Editing a minibinder against a bacterial nucleotidyltransferase

The starting design is a minibinder of 73 residues, folded into three helices and set against a bacterial nucleotidyltransferase. All structures and changes in binding here come from computation, not measurement.

Target: MRVKKMDLLQELKTLISKLKEEKIDFALCGGLAMAVYAFPRATMDIDIMIKPESLARVKEIAGRLGFSLDTGSLKFKGGKIEIYRLCKIEDESGDELLLDLLFVTPEINDVWESRKDVLWEGGAIPIVSPEGLIRLKSLRGSGQDADDIKHLKGLIDED

Starting design: MKKSYKELFFESKEKLEKILKEYNDESIPKIKEELGIFRERMKENGFTEKEIKVGLYTLLEWIEDFLEYYLNQ

Here is the predicted structure of the unmutated complex.
């Protein structure tokens, strides 16, 4: 009997269900939010916005779902952008899934306040608005020129 | 005394951050050197090869994020 491979959409549905059950305020963002708005992308990460005070509870919930590799807090732009990164590794396949928890900070509170519920797969999901996604992208430089880093990632995969 | 994944990640991140703040044509060899050190530290602390590969990937994802946010000052 082979172990099932990781299914990103199923992982997302399970995470959303547990966060809603525990009454955690969150909003889907990043590549999966883009996909919900009809621009599917290949991605191996889930990005959600949360309030910083929700971190402990979200870590506990995510840990029960297998997100046990704890990278910790990553700060950018002098702390205006802060991401807490967790990772899940499927034991048999070695498949990995990143969970990025983007904290609601004053710099992006407008994005948080403009979040909305979107009907998806028969249920409502709280999601960053399209305008909010543009706002979040505006805080970054072009990622299109990072060929050196993509090359290094390719070398790690070939080991 | 074994170090946690978080401790090992942040030790390497601190060194890489110094390299990235002055990113130039000589940075890739320095980044490769630190990734090798991280790999060996993970091994010494009992992490599996799968965990090590994910850790290396996570460091590279952070490097990309840092450059993107740093360049858009």
């Amino acid at each position: 009997m082979r172990v099932k491979k990781m299914d990103l959409l199923q992982e997302l549905k399970t995470l959303i269900s547990k966060l809603k059950e525990e009454k955690i305020d969150f909003a889907l963002c990043g590549g999966l939010a883009m996909a919900v708005y009809a621009f599917p992308r290949a991605t191996m990460d889930i990005d959600i916005m949360i309030k910083p005070e929700s971190l402990a509870r979200v870590k506990e919930i995510a840990g029960r779902l297998g997100f046990s590799l704890d990278t910790g807090s990553l700060k950018f732009k002098g702390g205006k952008i802060e991401i807490y990164r967790l990772c899940k590794i499927e034991d048999e396949s070695g498949d990995e899934l990143l969970l990025d928890l983007l904290f609601v900070t004053p710099e992006i509170n407008d994005v948080w306040e403009s979040r909305k519920d979107v009907l998806w797969e028969g249920g409502a999901i709280p999601i960053v608005s399209p305008e909010g996604l543009i706002r979040l992208k505006s805080l970054r430089g072009s990622g299109q020129d990072a060929d050196d880093i993509k090359h290094l990632k390719g070398l790690i995969d070939e080991d | 005394m074994k170090k946690s994944y978080k401790e090992l990640f942040f030790e390497s991140k601190e060194k890489l951050e110094k390299i990235l703040k002055e990113y130039n044509d000589e940075s890739i060899p320095k980044i490769k050197e630190e990734l090798g050190i991280f790999r060996e530290r993970m091994k010494e602390n009992g992490f599996t090869e799968k965990e090590i590969k994910v850790g290396l990937y996570t460091l590279l994802e952070w490097i990309e994020d840092f450059l993107e946010y740093y360049l858009n000052q």

Binder helix 1 lays Y5, K6, F9, F10 and K13 along the target strand running from L69 to L74. Helix 3 spans target strand residues such as F76, R85 and C87, reaches the region around R140, and joins helix 2 against the target helix bearing L152. Each new design is made from the best so far, the incumbent, and compared with it. Edits always refer to the binder.

We begin with K13→P in helix 1, where the lysine rests against target L74. The predicted consequence is weakened binding. The variant has no reliable placement on the target. Proline lacks the backbone NH that a helix needs for hydrogen bonding, so it probably distorts helix 1 as well as removing the lysine contact. The starting design stays.

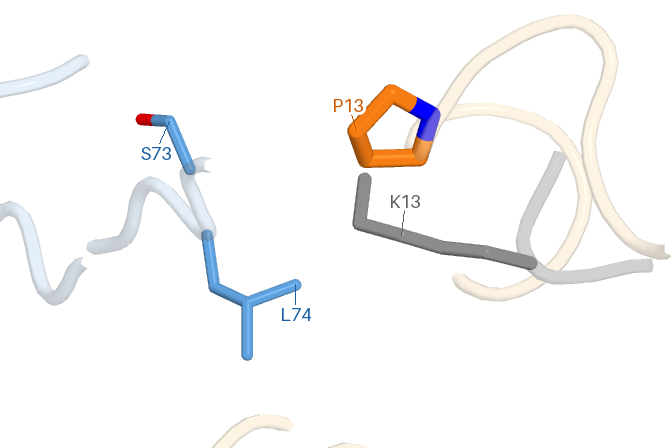
K13→P near target S73 and L74, overlaid on the earlier pose, with the old side chain gray, the new one orange and target residues blue. These views use one predicted model apiece and draw its polar contacts as dashes; the description keeps to bonds found in a majority of the models.

The next design pairs R39→K with N72→L. R39, in helix 2, only grazes target D159. N72, in the binder's tail, hydrogen-bonds to target K77, S138 and L139 and lies against L139 to G141. In this variant, predicted recognition of the target is intact. K39 has no lasting partner, while L72 keeps the packing without the hydrogen bonds, suggesting that those bonds add little. A tie does not replace the incumbent, so neither edit is kept.

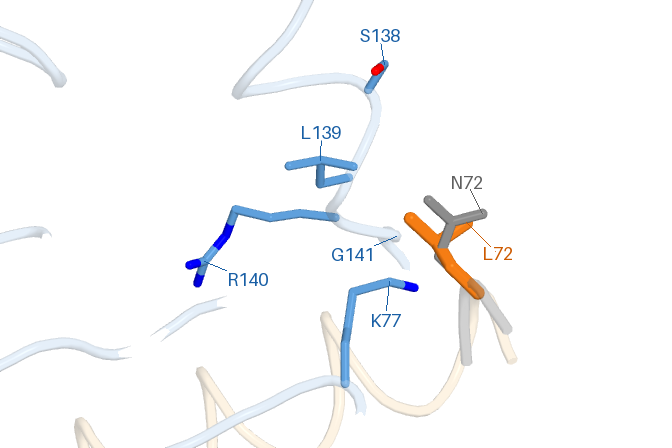
N72→L beside target K77 and S138 to G141.

Now take D65→G with E68→L, both in helix 3. D65 touches target F76 and forms salt bridges with R85 and R140; E68 also pairs with R140 and shares a backbone hydrogen bond with target G141. The computed binding verdict is steady. G65 just brushes F76 and L68 disengages, but the binder shifts so that its T58 and E61 bond to target R85. These new partners may offset the losses. The incumbent stays.

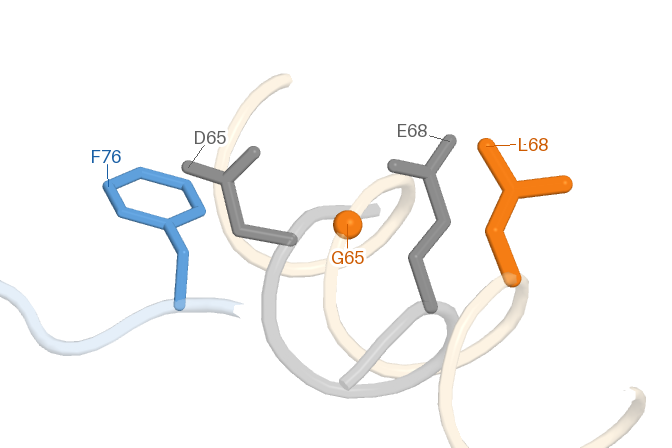
D65→G and E68→L with target F76, the old binder overlaid on the new pose.

F9→Y adds a hydroxyl to a helix 1 ring that sits on target T71 and L74. Its modelled consequence is weaker binding, and it is dropped. No dependable pose emerges. A plausible reason is that the hydroxyl must shed water at this spot without finding a hydrogen-bond partner in return.

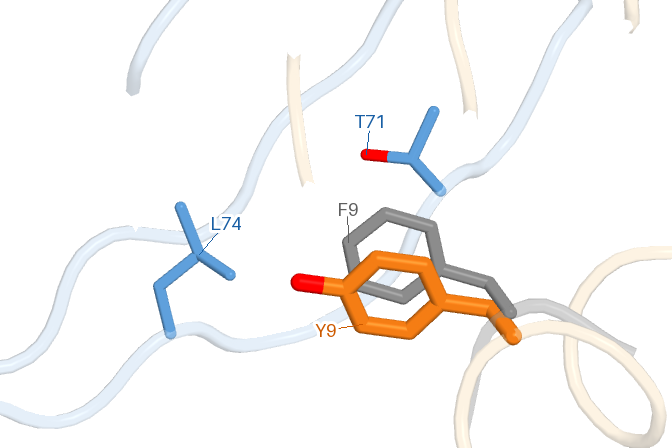
F9→Y beside target T71 and L74.

N72→H returns to the tail residue that contacts target K77 and S138 to G141. Recognition in this variant is predicted to be about the same. H72 merely skims target Q144, while binder Y57 picks up target I156 and D157. As with leucine, the asparagine's hydrogen bonds appear dispensable. The edit is not adopted.

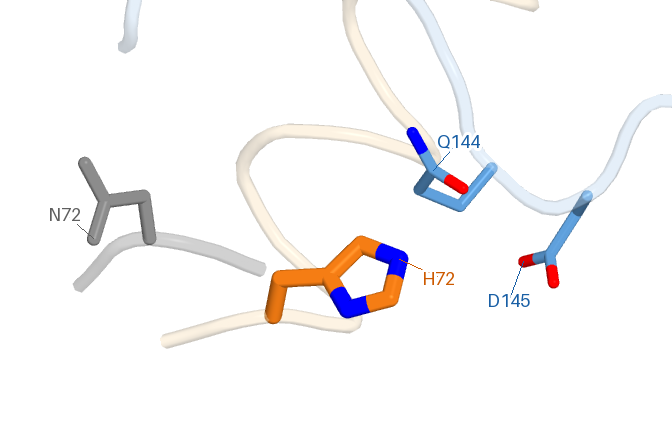
N72→H near target Q144 and D145, the old binder overlaid on the new pose.

K6→M and E51→W come together. K6, in helix 1, lies against target D70 and T71, forms a salt bridge with D70 and hydrogen-bonds to Y84, though it also sits near the target's positive K59. E51, in helix 3, touches target I89. The predicted verdict is that binding worsens, and both edits are discarded. The variant cannot be placed with confidence. Lost polar bonds or the bulk of tryptophan could be responsible, and a double edit cannot tell us which.

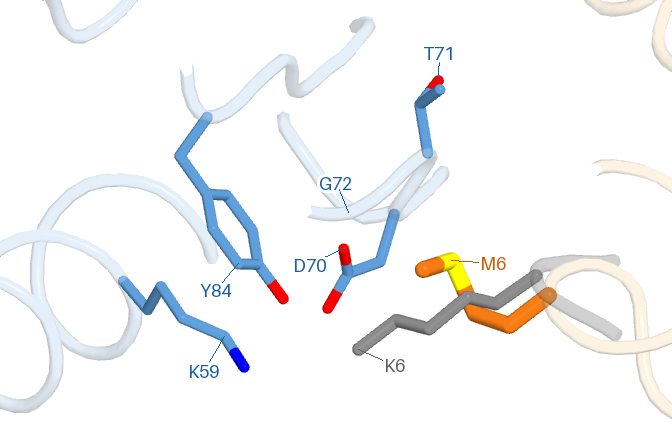
K6→M among target K59, D70, T71, G72 and Y84, overlaid on the earlier pose.

Next, F9→Y is combined with D65→L, altering the ring on target T71 and L74 and the acid that meets target F76, R85 and R140. The expected consequence is weakened binding, with no trustworthy pose. Since F9→Y is unfavorable alone, we cannot assign blame to the leucine. The starting design remains the incumbent.

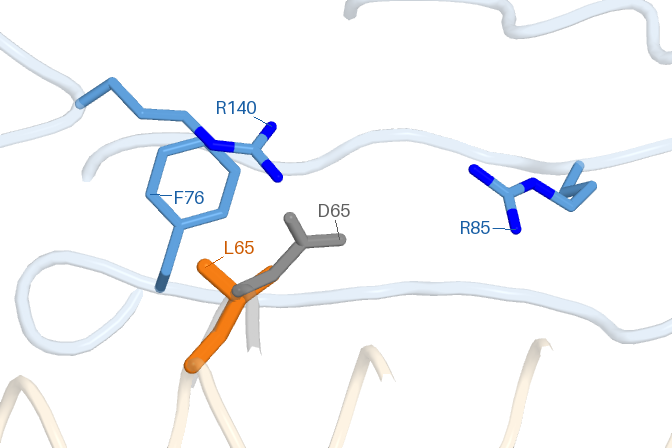
D65→L beside target F76, R85 and R140.

K30→E reverses a charge in helix 2, at a position with no stable target contact. In this variant, predicted recognition is better, and it becomes the incumbent. E30 makes no stable contact either, but the pose moves. Binder E51 gains target L69, and T58 and E61 gain a hydrogen bond and a salt bridge, respectively, to target R85. Binder K6 loses its salt bridge to target D70, and K32 leaves target L152. The same gains appeared with D65→G and E68→L without benefit, so contacts alone do not explain the result.

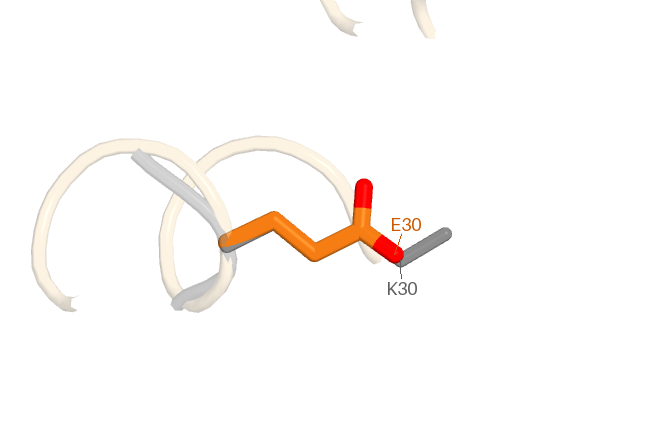
K30→E, the old binder overlaid on the new pose, with no target residue near enough to draw.

With E30 carried forward, consider F9→D and E61→D. F9 still rests on target T71 and L74, and E61, in helix 3, now forms salt bridges with target R85 and R140. The computed verdict is much worse binding, and the pair is rejected. No pose is convincing. Aspartate at 9 puts a charge against leucine, and the shorter acid at 61 may fall short of the arginines; either could contribute.

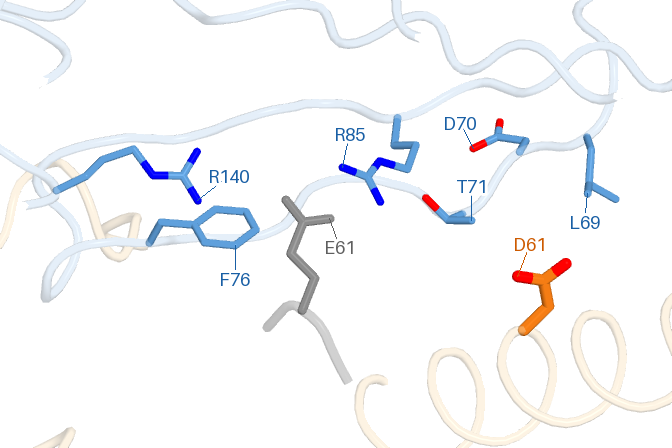
E61→D overlaid on the earlier pose, with target residues including F76, R85 and R140.

F9→Y is now tried alone on the incumbent, changing the same ring over target T71 and L74. The predicted consequence is greatly weakened binding, again without a reliable placement, so phenylalanine stays. Losses in both backgrounds suggest that this site has little tolerance for a polar tip on the ring.

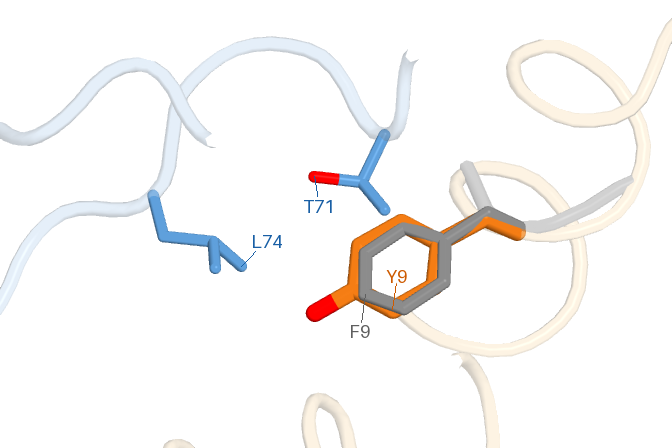
F9→Y at target T71 and L74, overlaid on the earlier pose.

T58→I and Y69→T both alter helix 3. T58 touches and hydrogen-bonds to target R85, and Y69 leans on target K77 and G78. Modelled recognition of the target holds. I58 lies against target R85 and L98, T69 hardly reaches the tyrosine's partners, and binder R39 gains a salt bridge to target D159. Gains and losses may roughly cancel. The incumbent is unchanged.

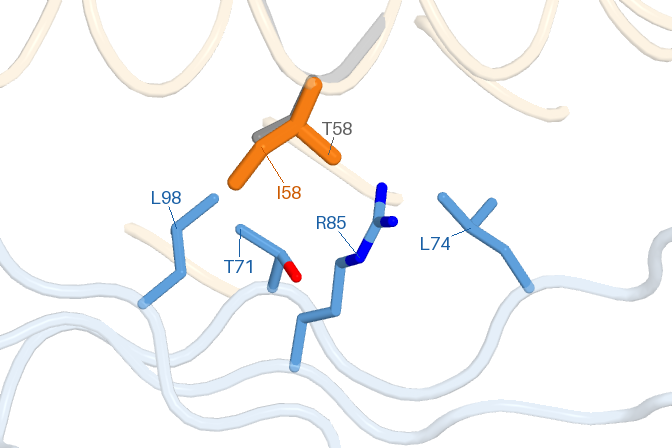
T58→I among target T71, L74, R85 and L98, the old binder overlaid on the new pose.

V54→F and W62→E lie on the same helix. V54 contacts target L69, C87 and E96, while W62 covers target L74 and F76 and hydrogen-bonds to the K75 backbone. The predicted binding verdict is steady. F54 keeps L69 and C87 and reaches target R85 and L98; E62 keeps the tryptophan's packing partners but not its hydrogen bond. The larger residue at 54 may compensate, as may a new hydrogen bond from binder Y5 to target T71. Neither edit is kept.

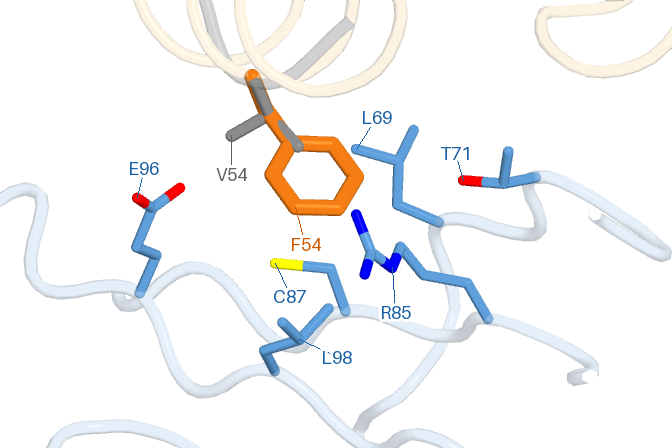
V54→F near target L69, R85, C87, E96 and L98, the old binder overlaid on the new pose.

Next come F9→S and D65→W. F9 lies on target T71 and L74. In the incumbent's pose, D65 touches target F76 and holds K77 by a salt bridge and a hydrogen bond to its backbone. The computed consequence is far weaker binding, and the incumbent stands. The variant's position is uncertain. Serine probably leaves the ring's space unfilled, although the tryptophan may also cost something.

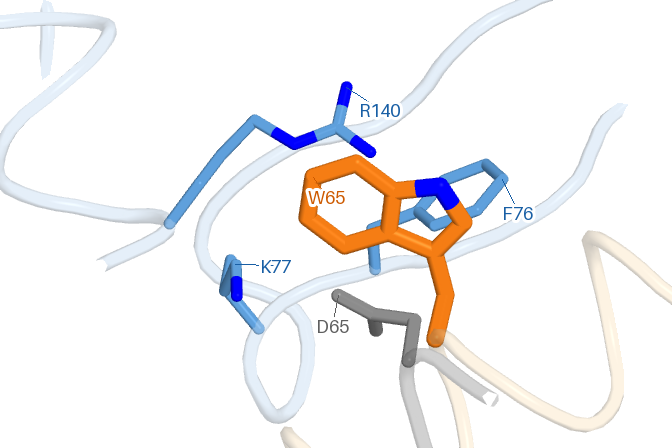
D65→W near target F76, K77 and R140, overlaid on the earlier pose.

E22→K in helix 1 and L56→Y in helix 3 change residues that have no persistent target contact in the incumbent. In this variant, recognition is predicted to be better, and both edits join E30 in a new incumbent. Neither new side chain engages the target. Elsewhere, binder E61 gains target F76 and K6 loses target G72. These changes offer no clear explanation, and neither edit can be credited alone.

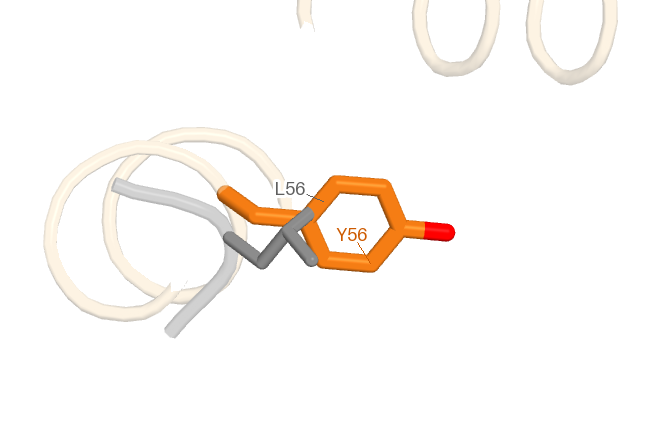
L56→Y, with no target residue near enough to draw.

D65→W is then paired with Y69→E. The aspartate touches target F76 and bonds to K77, and the tyrosine rests on target K77 and G78. The modelled verdict is that binding worsens greatly, so both edits are dropped. W65 lies against target F76, K77 and R140 without the aspartate's polar bonds, while E69 touches K77 and hydrogen-bonds to the G78 backbone. Binder E61 loses F76, and W62 loses its bond to target K75. The new contacts apparently cannot replace the old network.

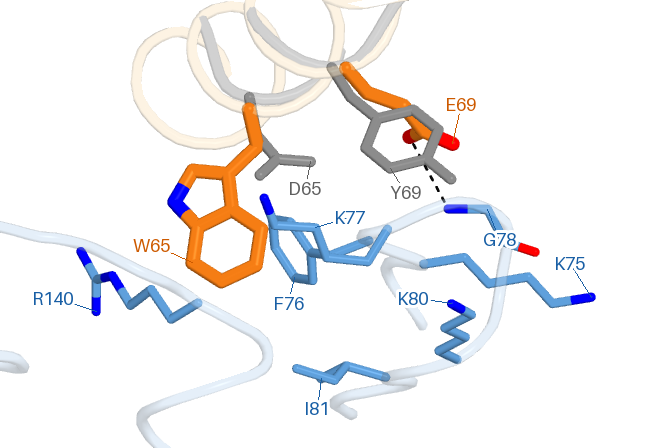
D65→W and Y69→E near target K75 to G78, K80, I81 and R140.

F10→Q in helix 1 and F66→Y in helix 3 replace rings that make no regular target contact in the current pose. The predicted consequence is strengthened binding, and this design becomes the incumbent. Q10 hydrogen-bonds to the backbone of target T71 and S73, while Y66 stays unengaged. The binder shifts, adding a backbone hydrogen bond between its K6 and target D70. An amide can both donate and accept hydrogen bonds, which suits exposed strand backbone, so Q10 is a plausible contributor, though it is not tested alone.

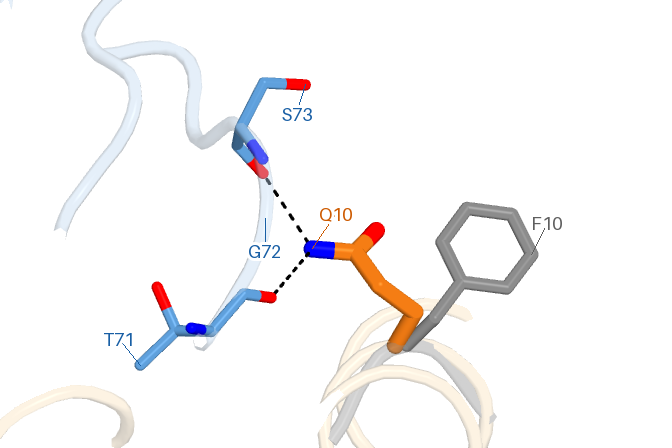
F10→Q beside target T71, G72 and S73, the old binder overlaid on the new pose.

D65→I changes only the aspartate that touches target F76 and bonds to both the charge and the backbone of K77. In this variant, predicted recognition is poorer, and D65 stays. I65 retains only F76; as the pose shifts, binder T58, E61 and Y70 lose target L74, F76 and G78, respectively. The polar link to K77 probably matters in this pose. Glycine was tolerated here earlier, but alongside E68→L and before that link had formed.

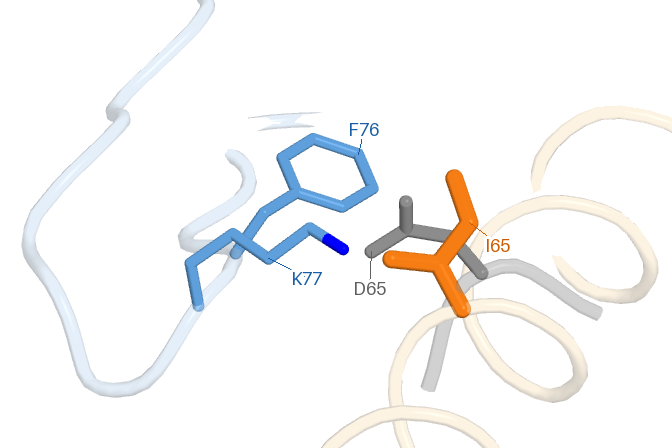
D65→I beside target F76 and K77.

The best design overall carries F10→Q, E22→K, K30→E, L56→Y and F66→Y. It is predicted to bind far better than the start, and its interface is modelled with confidence.

Final design: MKKSYKELFQESKEKLEKILKKYNDESIPEIKEELGIFRERMKENGFTEKEIKVGYYTLLEWIEDYLEYYLNQ

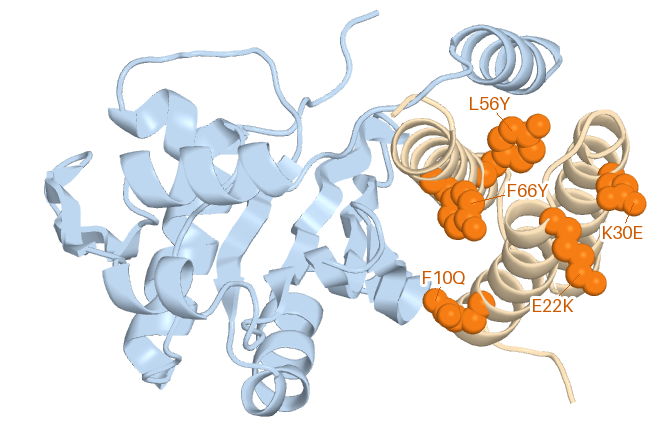
The final complex, with the target pale blue, the binder pale orange and side chains that differ from the start as orange spheres.

The predictions favor a binder that follows the target from L69 to G78, combining nonpolar packing with hydrogen bonds to the backbone. On helix 1, they favor phenylalanine at 9 over target T71 and L74, flanked by Y5 and K13. K6 and Q10 supply polar bonds, although their separate worth is untested. On helix 3, they favor a nonpolar residue at 54 against target L69 and C87, T58 and an acidic E61 facing target R85, W62 over target L74 and F76, and aspartate at 65 paired with target K77. Positions 54, 58, 62 and 69 show some latitude in paired edits, and the tail position 72 is forgiving.

The predictions argue against proline at 13, against tyrosine at 9 and probably small polar residues there too, and against large nonpolar replacements for D65 once it holds target K77. They also favor designs carrying K22, E30, Y56 and Y66, none of which has a stable target contact, so positions outside the interface deserve attention as well.